Substitutions in a helical minibinder against an SRPBCC domain-containing protein

The starting design was a 93-residue minibinder whose two helices lay against a helical stretch of its target, an SRPBCC domain-containing protein from Alphaproteobacteria. All structures and binding effects were computed, not measured, and may be mistaken.

Target sequence: MKDIEISRTLGYPREMVWHALTDSGQLAAWLMPNDFRPEVGHRFTFTTKPAPGFDGIVRCEVLELSPPERLVISWRGGGLDTRVSFDLAETDEGTRLTLRHSGFAGLSNVIPRIALGFGWKDLLWKKLPGHLGAAGQSAPVAN

Starting design: NDDAKFLFEFLMQLNMMLMFAALQEFIERFERRRKRRKERNRRRRNDPRNRRDEREEEELAEEFLRAAEEAEKKMERIWDEYQRMEDEEERRR

Co-folded model of the target and the binder:
Amino acid sequence: MKDIEISRTLGYPREMVWHALTDSGQLAAWLMPNDFRPEVGHRFTFTTKPAPGFDGIVRCEVLELSPPERLVISWRGGGLDTRVSFDLAETDEGTRLTLRHSGFAGLSNVIPRIALGFGWKDLLWKKLPGHLGAAGQSAPVAN
Amino acid sequence: NDDAKFLFEFLMQLNMMLMFAALQEFIERFERRRKRRKERNRRRRNDPRNRRDEREEEELAEEFLRAAEEAEKKMERIWDEYQRMEDEEERRR
């Protein structure tokens, strides 16, 4: 079964994109409520609305962490036992983010994989850039 | 404009929901056939119906995977068209 692989260039510095991926409060703003910490081996959850066959809890572990360029987490729930990787590369126009979601297996994973593919597209084209745009407009108050 | 964006998002979501319902029904039908075959195998391992059923199960799985791939490609085209429309609208601003 094929992986989900999505790449796009975001018009923001790599460190800013990195913090949006590795700060629990920022992840809650564009992805899902969570107790993420940027520590290899840390186990955490994302929480969302339940659906048939899914209790709304994605159980994760930080598998790899190479600031500011690579994060890998496990992604378990709803019949899935998968991994998600985020890779960041600096470009002249900002940051190229590549997401890969892999480990889908069996007929029971076909529907979730398709749904997650479009869910990730919505997040990376709309939610994450929207979050980054709002965060970039927040400047320290002077005087 | 806002009405066109809402209609596009609604149609995309509706197609996803219909595709999920169809795919889920197909998977459930496939799993019920597998369970019946396993029960017959427990009673009689060399029943000729079990070999025919296994071939039919493999054909159903292949048909399902082809249908899922075609549906996914259709939805990808819908997504791509919507993104092109948004990109063009931003350039006009």

At one end of the site, binder Phe30, Phe64 and Leu65 gathered around target Leu107, while binder Phe20, Leu23 and Ile27 covered target Ile111. In the middle, binder Glu72 formed salt bridges with target Lys2 and Arg113, and binder Met12, Met16, Met75 and Glu76 surrounded target Phe118. At the other end, binder Trp79 and Gln83 met target Trp125. Each step substituted residues in the running best, initially this design.

Step 1 introduced p.Trp79Phe, and in silico, affinity declined relative to the running best. On helix 2, the tryptophan had spanned target Lys121, Asp122 and Trp125, whereas phenylalanine kept only Lys121. The smaller ring probably left this end of the site less well covered.

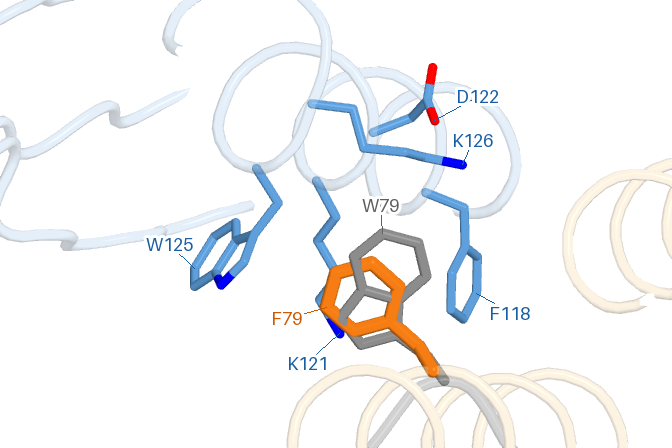
Binder p.Trp79Phe, with the old side chain in gray, the new one in orange, and target residues including Lys121, Asp122 and Trp125 in blue. Each close-up shows one of several predicted models, with close polar atoms joined by dashes; the text counts only contacts that most of the models share.

As a result of p.Met75Trp in step 2, predicted affinity decreased. Both side chains reached target Phe118 from helix 2, so the contacts did not explain the loss. Flexible methionine may have fitted against the ring more easily than a bulky indole.

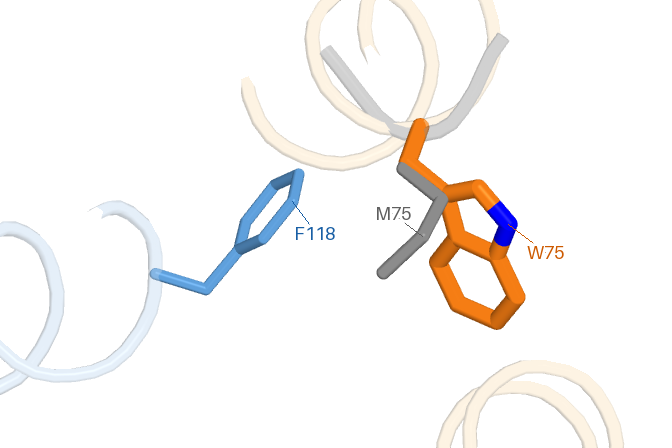
Binder p.Met75Trp beside target Phe118.

Against the running best, p.Glu72Asp in step 3 was predicted to give a poorer binder. Aspartate kept the salt bridge to target Arg113 and the contact with Ile114, but no longer reached Lys2. A new bridge from binder Glu76 to target Lys121 apparently did not make up for shortening the side chain by one methylene.

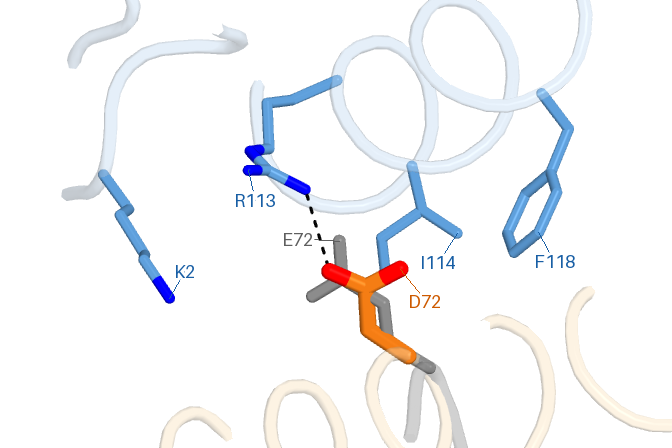
Binder p.Glu72Asp with target Lys2, Arg113 and Ile114.

In step 4, the p.Phe64Leu variant seemed in the model to bind less strongly than the running best. The helix 2 phenylalanine had rested on target Leu107 and Val110. The variant could not be placed reliably, so a need for the ring's broad nonpolar face remained an inference.

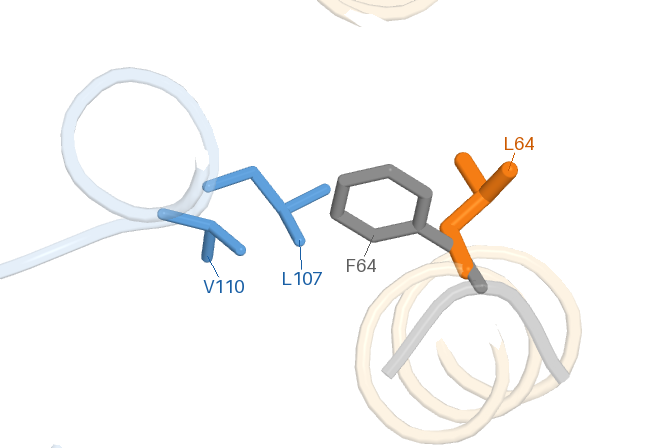
Binder p.Phe64Leu with target Leu107 and Val110.

In step 5, p.Phe20Ile/p.Glu72Gln greatly weakened predicted binding. The pair removed a helix 1 ring from target Ile111 and Ala115 and neutralized the charge facing target Lys2 and Arg113. No dependable binding geometry emerged, and either change could have been responsible.

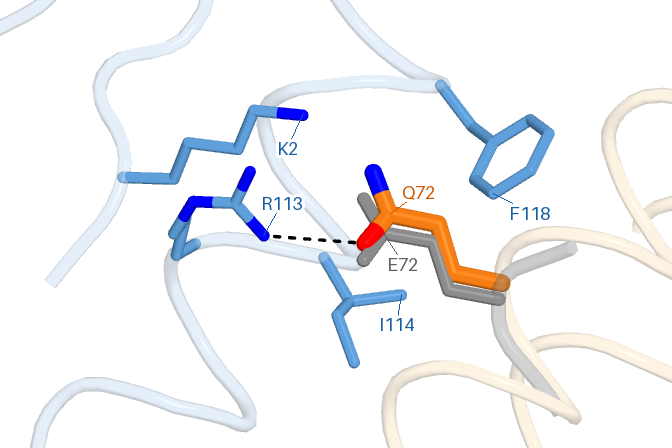
Binder p.Glu72Gln with target Lys2, Arg113 and Ile114.

Step 6 introduced p.Ile27Leu, and computed affinity improved over the running best. Isoleucine had touched only target Ile111 from helix 1, while leucine reached Leu107 as well. Moving the branch point outward probably let it span both hydrophobic residues, and leucine also generally suits helices better. The substitution was carried forward.

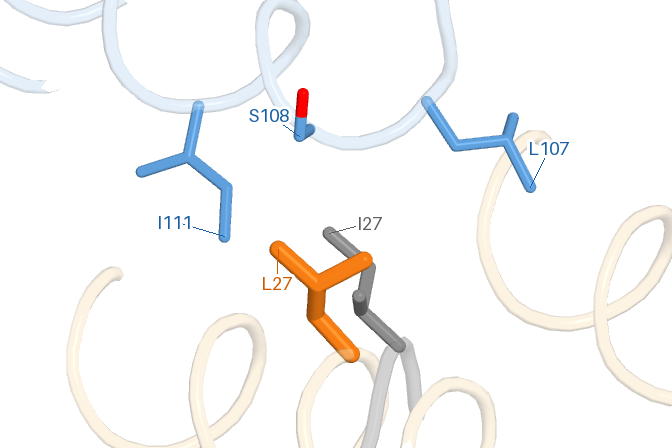
Binder p.Ile27Leu with target Leu107, Ser108 and Ile111.

With p.Glu31Leu in step 7, predicted affinity increased. Neither residue at this helix 1 position made lasting contact with the target, although binder Met75 gained a contact with target Ile114. The benefit was presumably indirect, perhaps arising from packing within the binder. This variant became the running best.

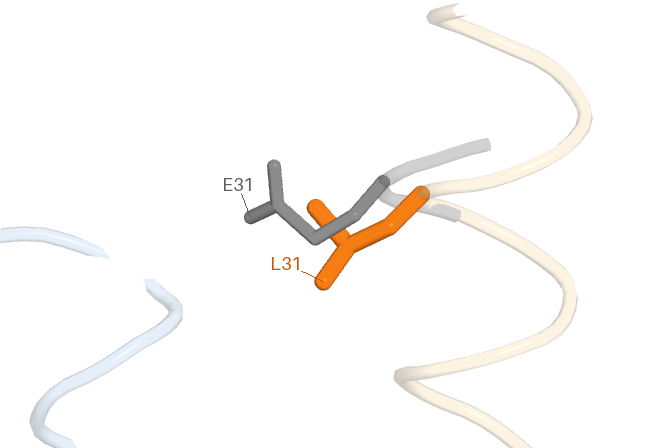
Binder p.Glu31Leu, with no target residue near enough to be drawn.

Against the running best, p.Glu72Phe in step 8 was predicted to give a far poorer binder. Glutamate had paired with target Arg113 while lying against Ile114, and the variant's placement was uncertain. A ring offers nonpolar surface but no countercharge for arginine, which probably mattered here.

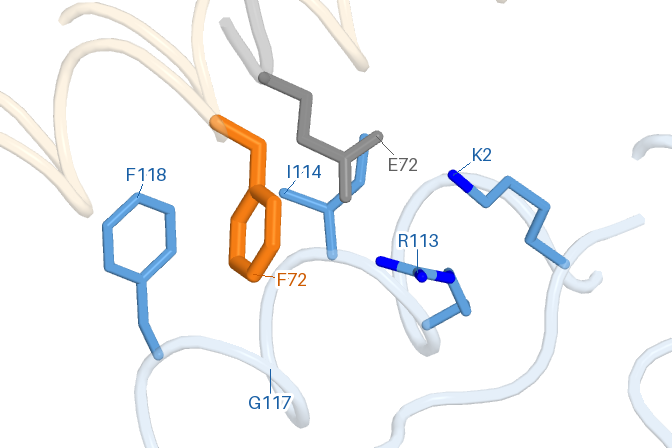
Binder p.Glu72Phe with target Arg113, Ile114 and Phe118.

In step 9, the p.Leu65Phe variant appeared by computation to bind about as strongly as the running best. On helix 2, phenylalanine kept target Leu107 and added Val110, and binder Ala61 also met target Leu107. The extra contacts brought no evident benefit, and leucine was retained.

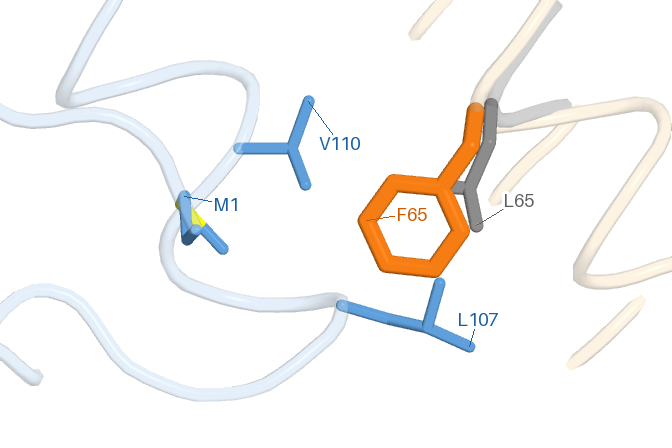
Binder p.Leu65Phe with target Met1, Leu107 and Val110.

In step 10, p.Met16Ala/p.Glu39Ala weakened modelled binding. Both positions lay on helix 1, where alanine lost methionine's hold on target Phe118 and position 39 had no stable target partner before or after. Binder Met75 also lost target Ile114, while binder Glu9 gained a salt bridge to target Lys126. Uncovering Phe118 was the likelier cause, though this step could not separate the two changes.

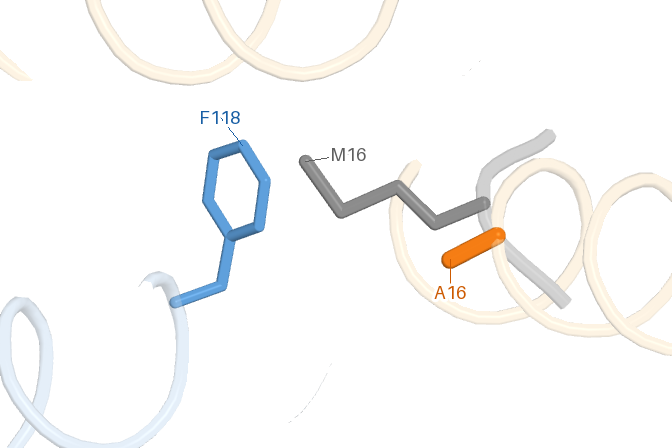
Binder p.Met16Ala beside target Phe118.

Step 11 introduced p.Leu23Thr/p.Glu72Asp, and in silico, affinity fell far below that of the running best. Threonine still touched target Ile111, and aspartate still met target Arg113 and Ile114, but contacts along helix 1 shifted. Binder Met16 moved from target Phe118 to Ala115, and binder Phe20 and Gln24 lost target Ile114 and Ile111, respectively. Binder Met12 gained target Phe118, and binder Met19 gained target Ile111. A small polar residue on a hydrophobic patch may have compounded the cost of the shorter acid.

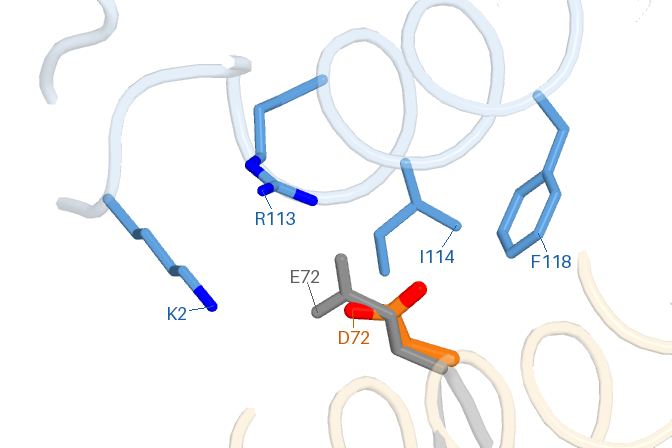
Binder p.Glu72Asp with target Lys2, Arg113, Ile114 and Phe118.

As a result of p.Phe30Asp/p.Glu72Asp in step 12, predicted affinity dropped sharply. The model gave no trustworthy arrangement for the complex. Besides shortening the partner of target Arg113, the pair replaced a helix 1 ring on target Leu107 with a charge, which would probably be costly to bury.

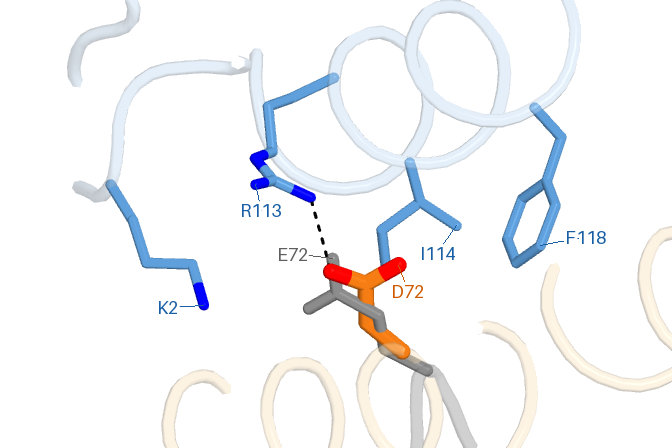
Binder p.Glu72Asp near target Lys2, Arg113 and Ile114.

Against the running best, p.Trp79Phe/p.Glu86Tyr in step 13 was predicted to give a better binder. Binder Phe79 kept target Phe118, Lys121 and Asp122 but gave up Trp125. Two turns along helix 2, where glutamate had only grazed target Lys126, tyrosine lay against both Trp125 and Lys126. Binder Tyr82 also reached target Trp125, and binder Glu9 and Asp80 formed salt bridges with target Lys126 and Lys121, respectively, although binder Met75 lost target Ile114. Since p.Trp79Phe alone had been unfavorable in the starting design, the new tyrosine plausibly compensated by covering the target's indole, but it was never tested alone. Both substitutions were carried forward.

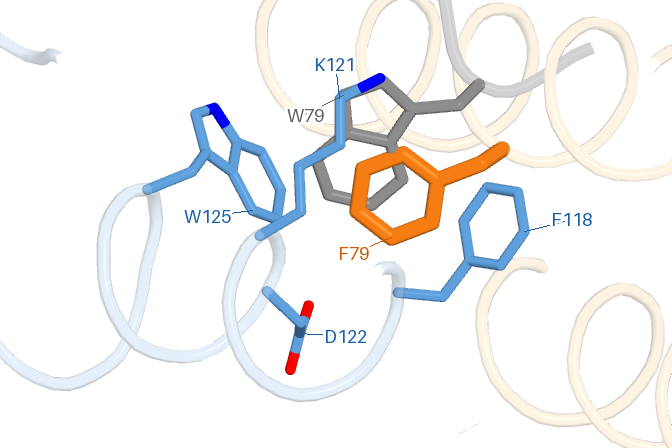
Binder p.Trp79Phe with target Phe118, Lys121, Asp122 and Trp125.

In step 14, the p.Glu54Ala/p.Arg92Gln variant seemed in the model to bind about as strongly as the running best. These positions, toward opposite ends of helix 2, had no persistent target contact in either form, consistent with their charges mattering little. Neither substitution was kept.

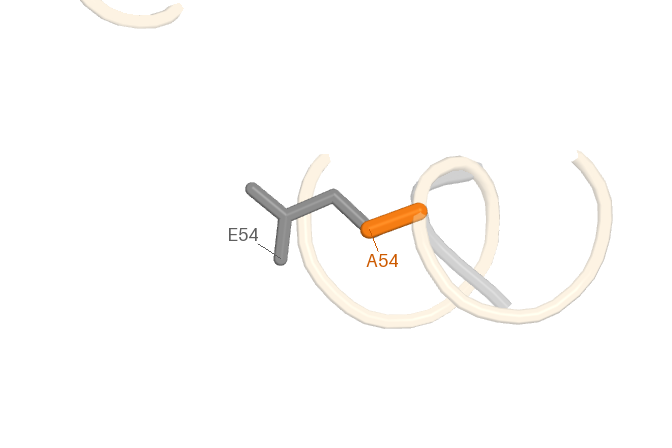
Binder p.Glu54Ala, with no target residue close enough to show.

In step 15, p.Glu39Ala left predicted binding essentially unchanged. Neither side chain engaged the target steadily, and glutamate was retained. This pointed to the loss of methionine as the cause of the decline in step 10.

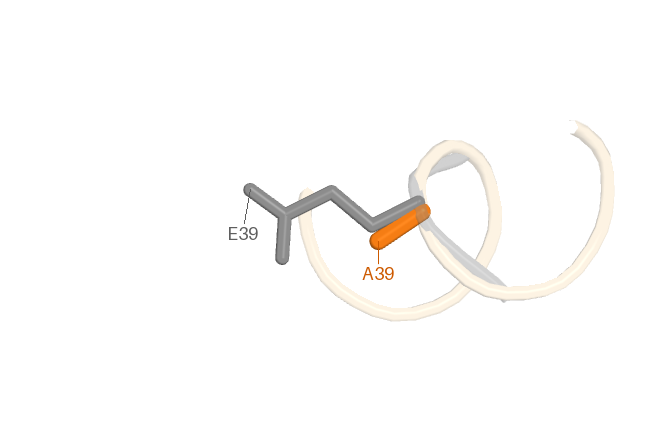
Binder p.Glu39Ala, with no target residue within drawing range.

Step 16 introduced p.Met16Ala alone, and computed affinity declined steeply relative to the running best. The position again lost target Phe118. On the other helix, binder Asp80, Tyr82 and Tyr86 lost contacts with target Lys121, Trp125 and Lys126, respectively. The long methionine side chain may therefore have helped seat both helices.

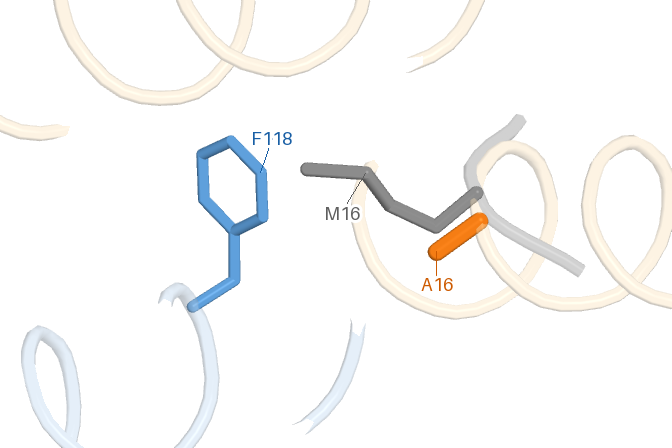
Binder p.Met16Ala with target Phe118.

With p.Glu72Tyr/p.Tyr82Phe in step 17, predicted affinity decreased greatly. The pair removed the charge that bound target Arg113 and the hydroxyl of binder Tyr82, a residue that had hydrogen-bonded to target Lys126. The variant could not be positioned with confidence. Step 8 suggested that a ring at position 72 could suffice for such a loss, but the effects were not separated.

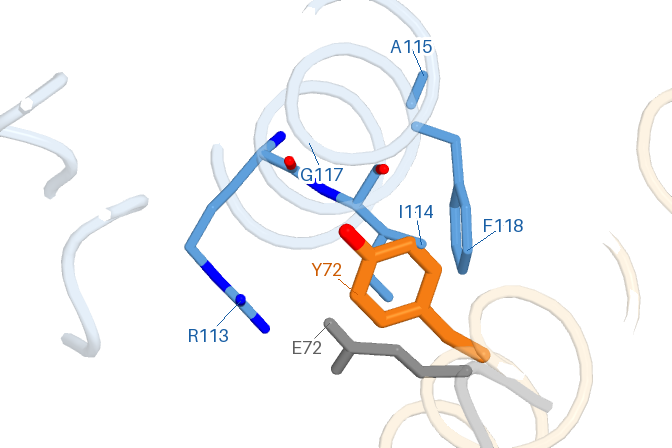
Binder p.Glu72Tyr, superposed on the earlier design's pose, with target Arg113, Ile114 and Phe118.

Against the running best, p.Glu76Tyr in step 18 was predicted to give a much poorer binder. Tyrosine kept target Phe118 and added Lys121, but farther along helix 2, binder Tyr82 lost target Trp125, and binder Tyr86 lost target Trp125 and Lys126. The added bulk may have eased that end of the helix away from the target.

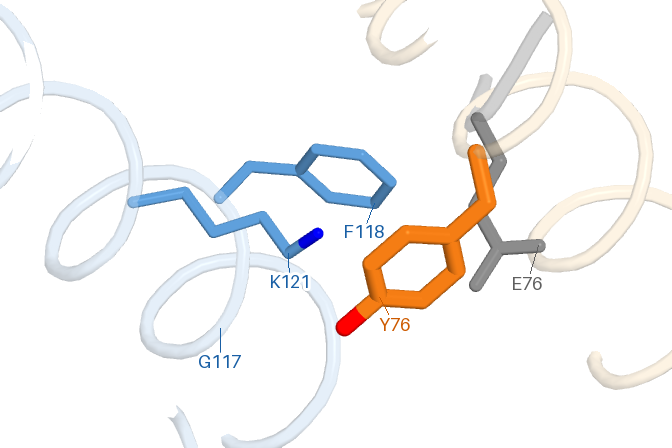
Binder p.Glu76Tyr with target Gly117, Phe118 and Lys121.

The best design overall carried p.Ile27Leu/p.Glu31Leu/p.Trp79Phe/p.Glu86Tyr. It was predicted to bind far better than the starting design, and its interface was modelled with confidence.

Final design: NDDAKFLFEFLMQLNMMLMFAALQEFLERFLRRRKRRKERNRRRRNDPRNRRDEREEEELAEEFLRAAEEAEKKMERIFDEYQRMYDEEERRR

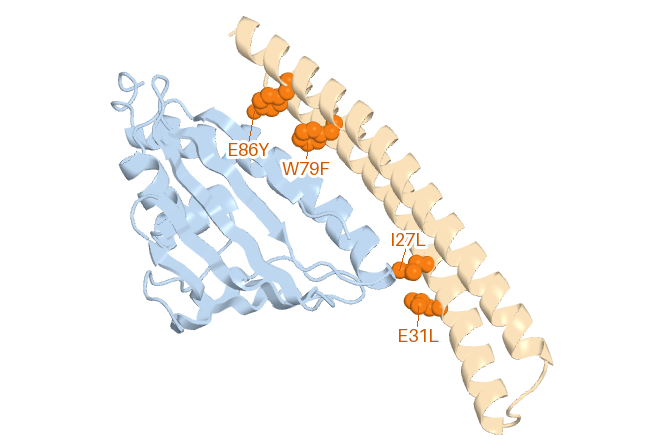
The whole final complex, with the target in pale blue, the binder in pale orange and the side chains that differ from the start as orange spheres.

The predictions favored hydrophobic cover for the target surface from Leu107 to Phe118, supplied by binder Phe20, Leu23, Leu27, Phe30, Phe64 and Leu65, with flexible methionines at binder positions 16 and 75 against target Phe118. At binder position 72, facing target Arg113, they preferred glutamate to every alternative tried, and at position 31 they preferred leucine to glutamate despite its lack of steady target contact. Around target Lys121, Trp125 and Lys126, they favored binder Phe79 together with Tyr86, accompanied by Tyr82 and the acids Glu9 and Asp80. They argued against trimming binder Met16 or Phe64, shrinking Trp79 on its own, shortening Glu72, and placing bulky rings at positions 72, 75 or 76. Polar residues at binder positions 23 and 30 and isoleucine at position 20 were also disfavored, though each was tested only alongside a change to Glu72.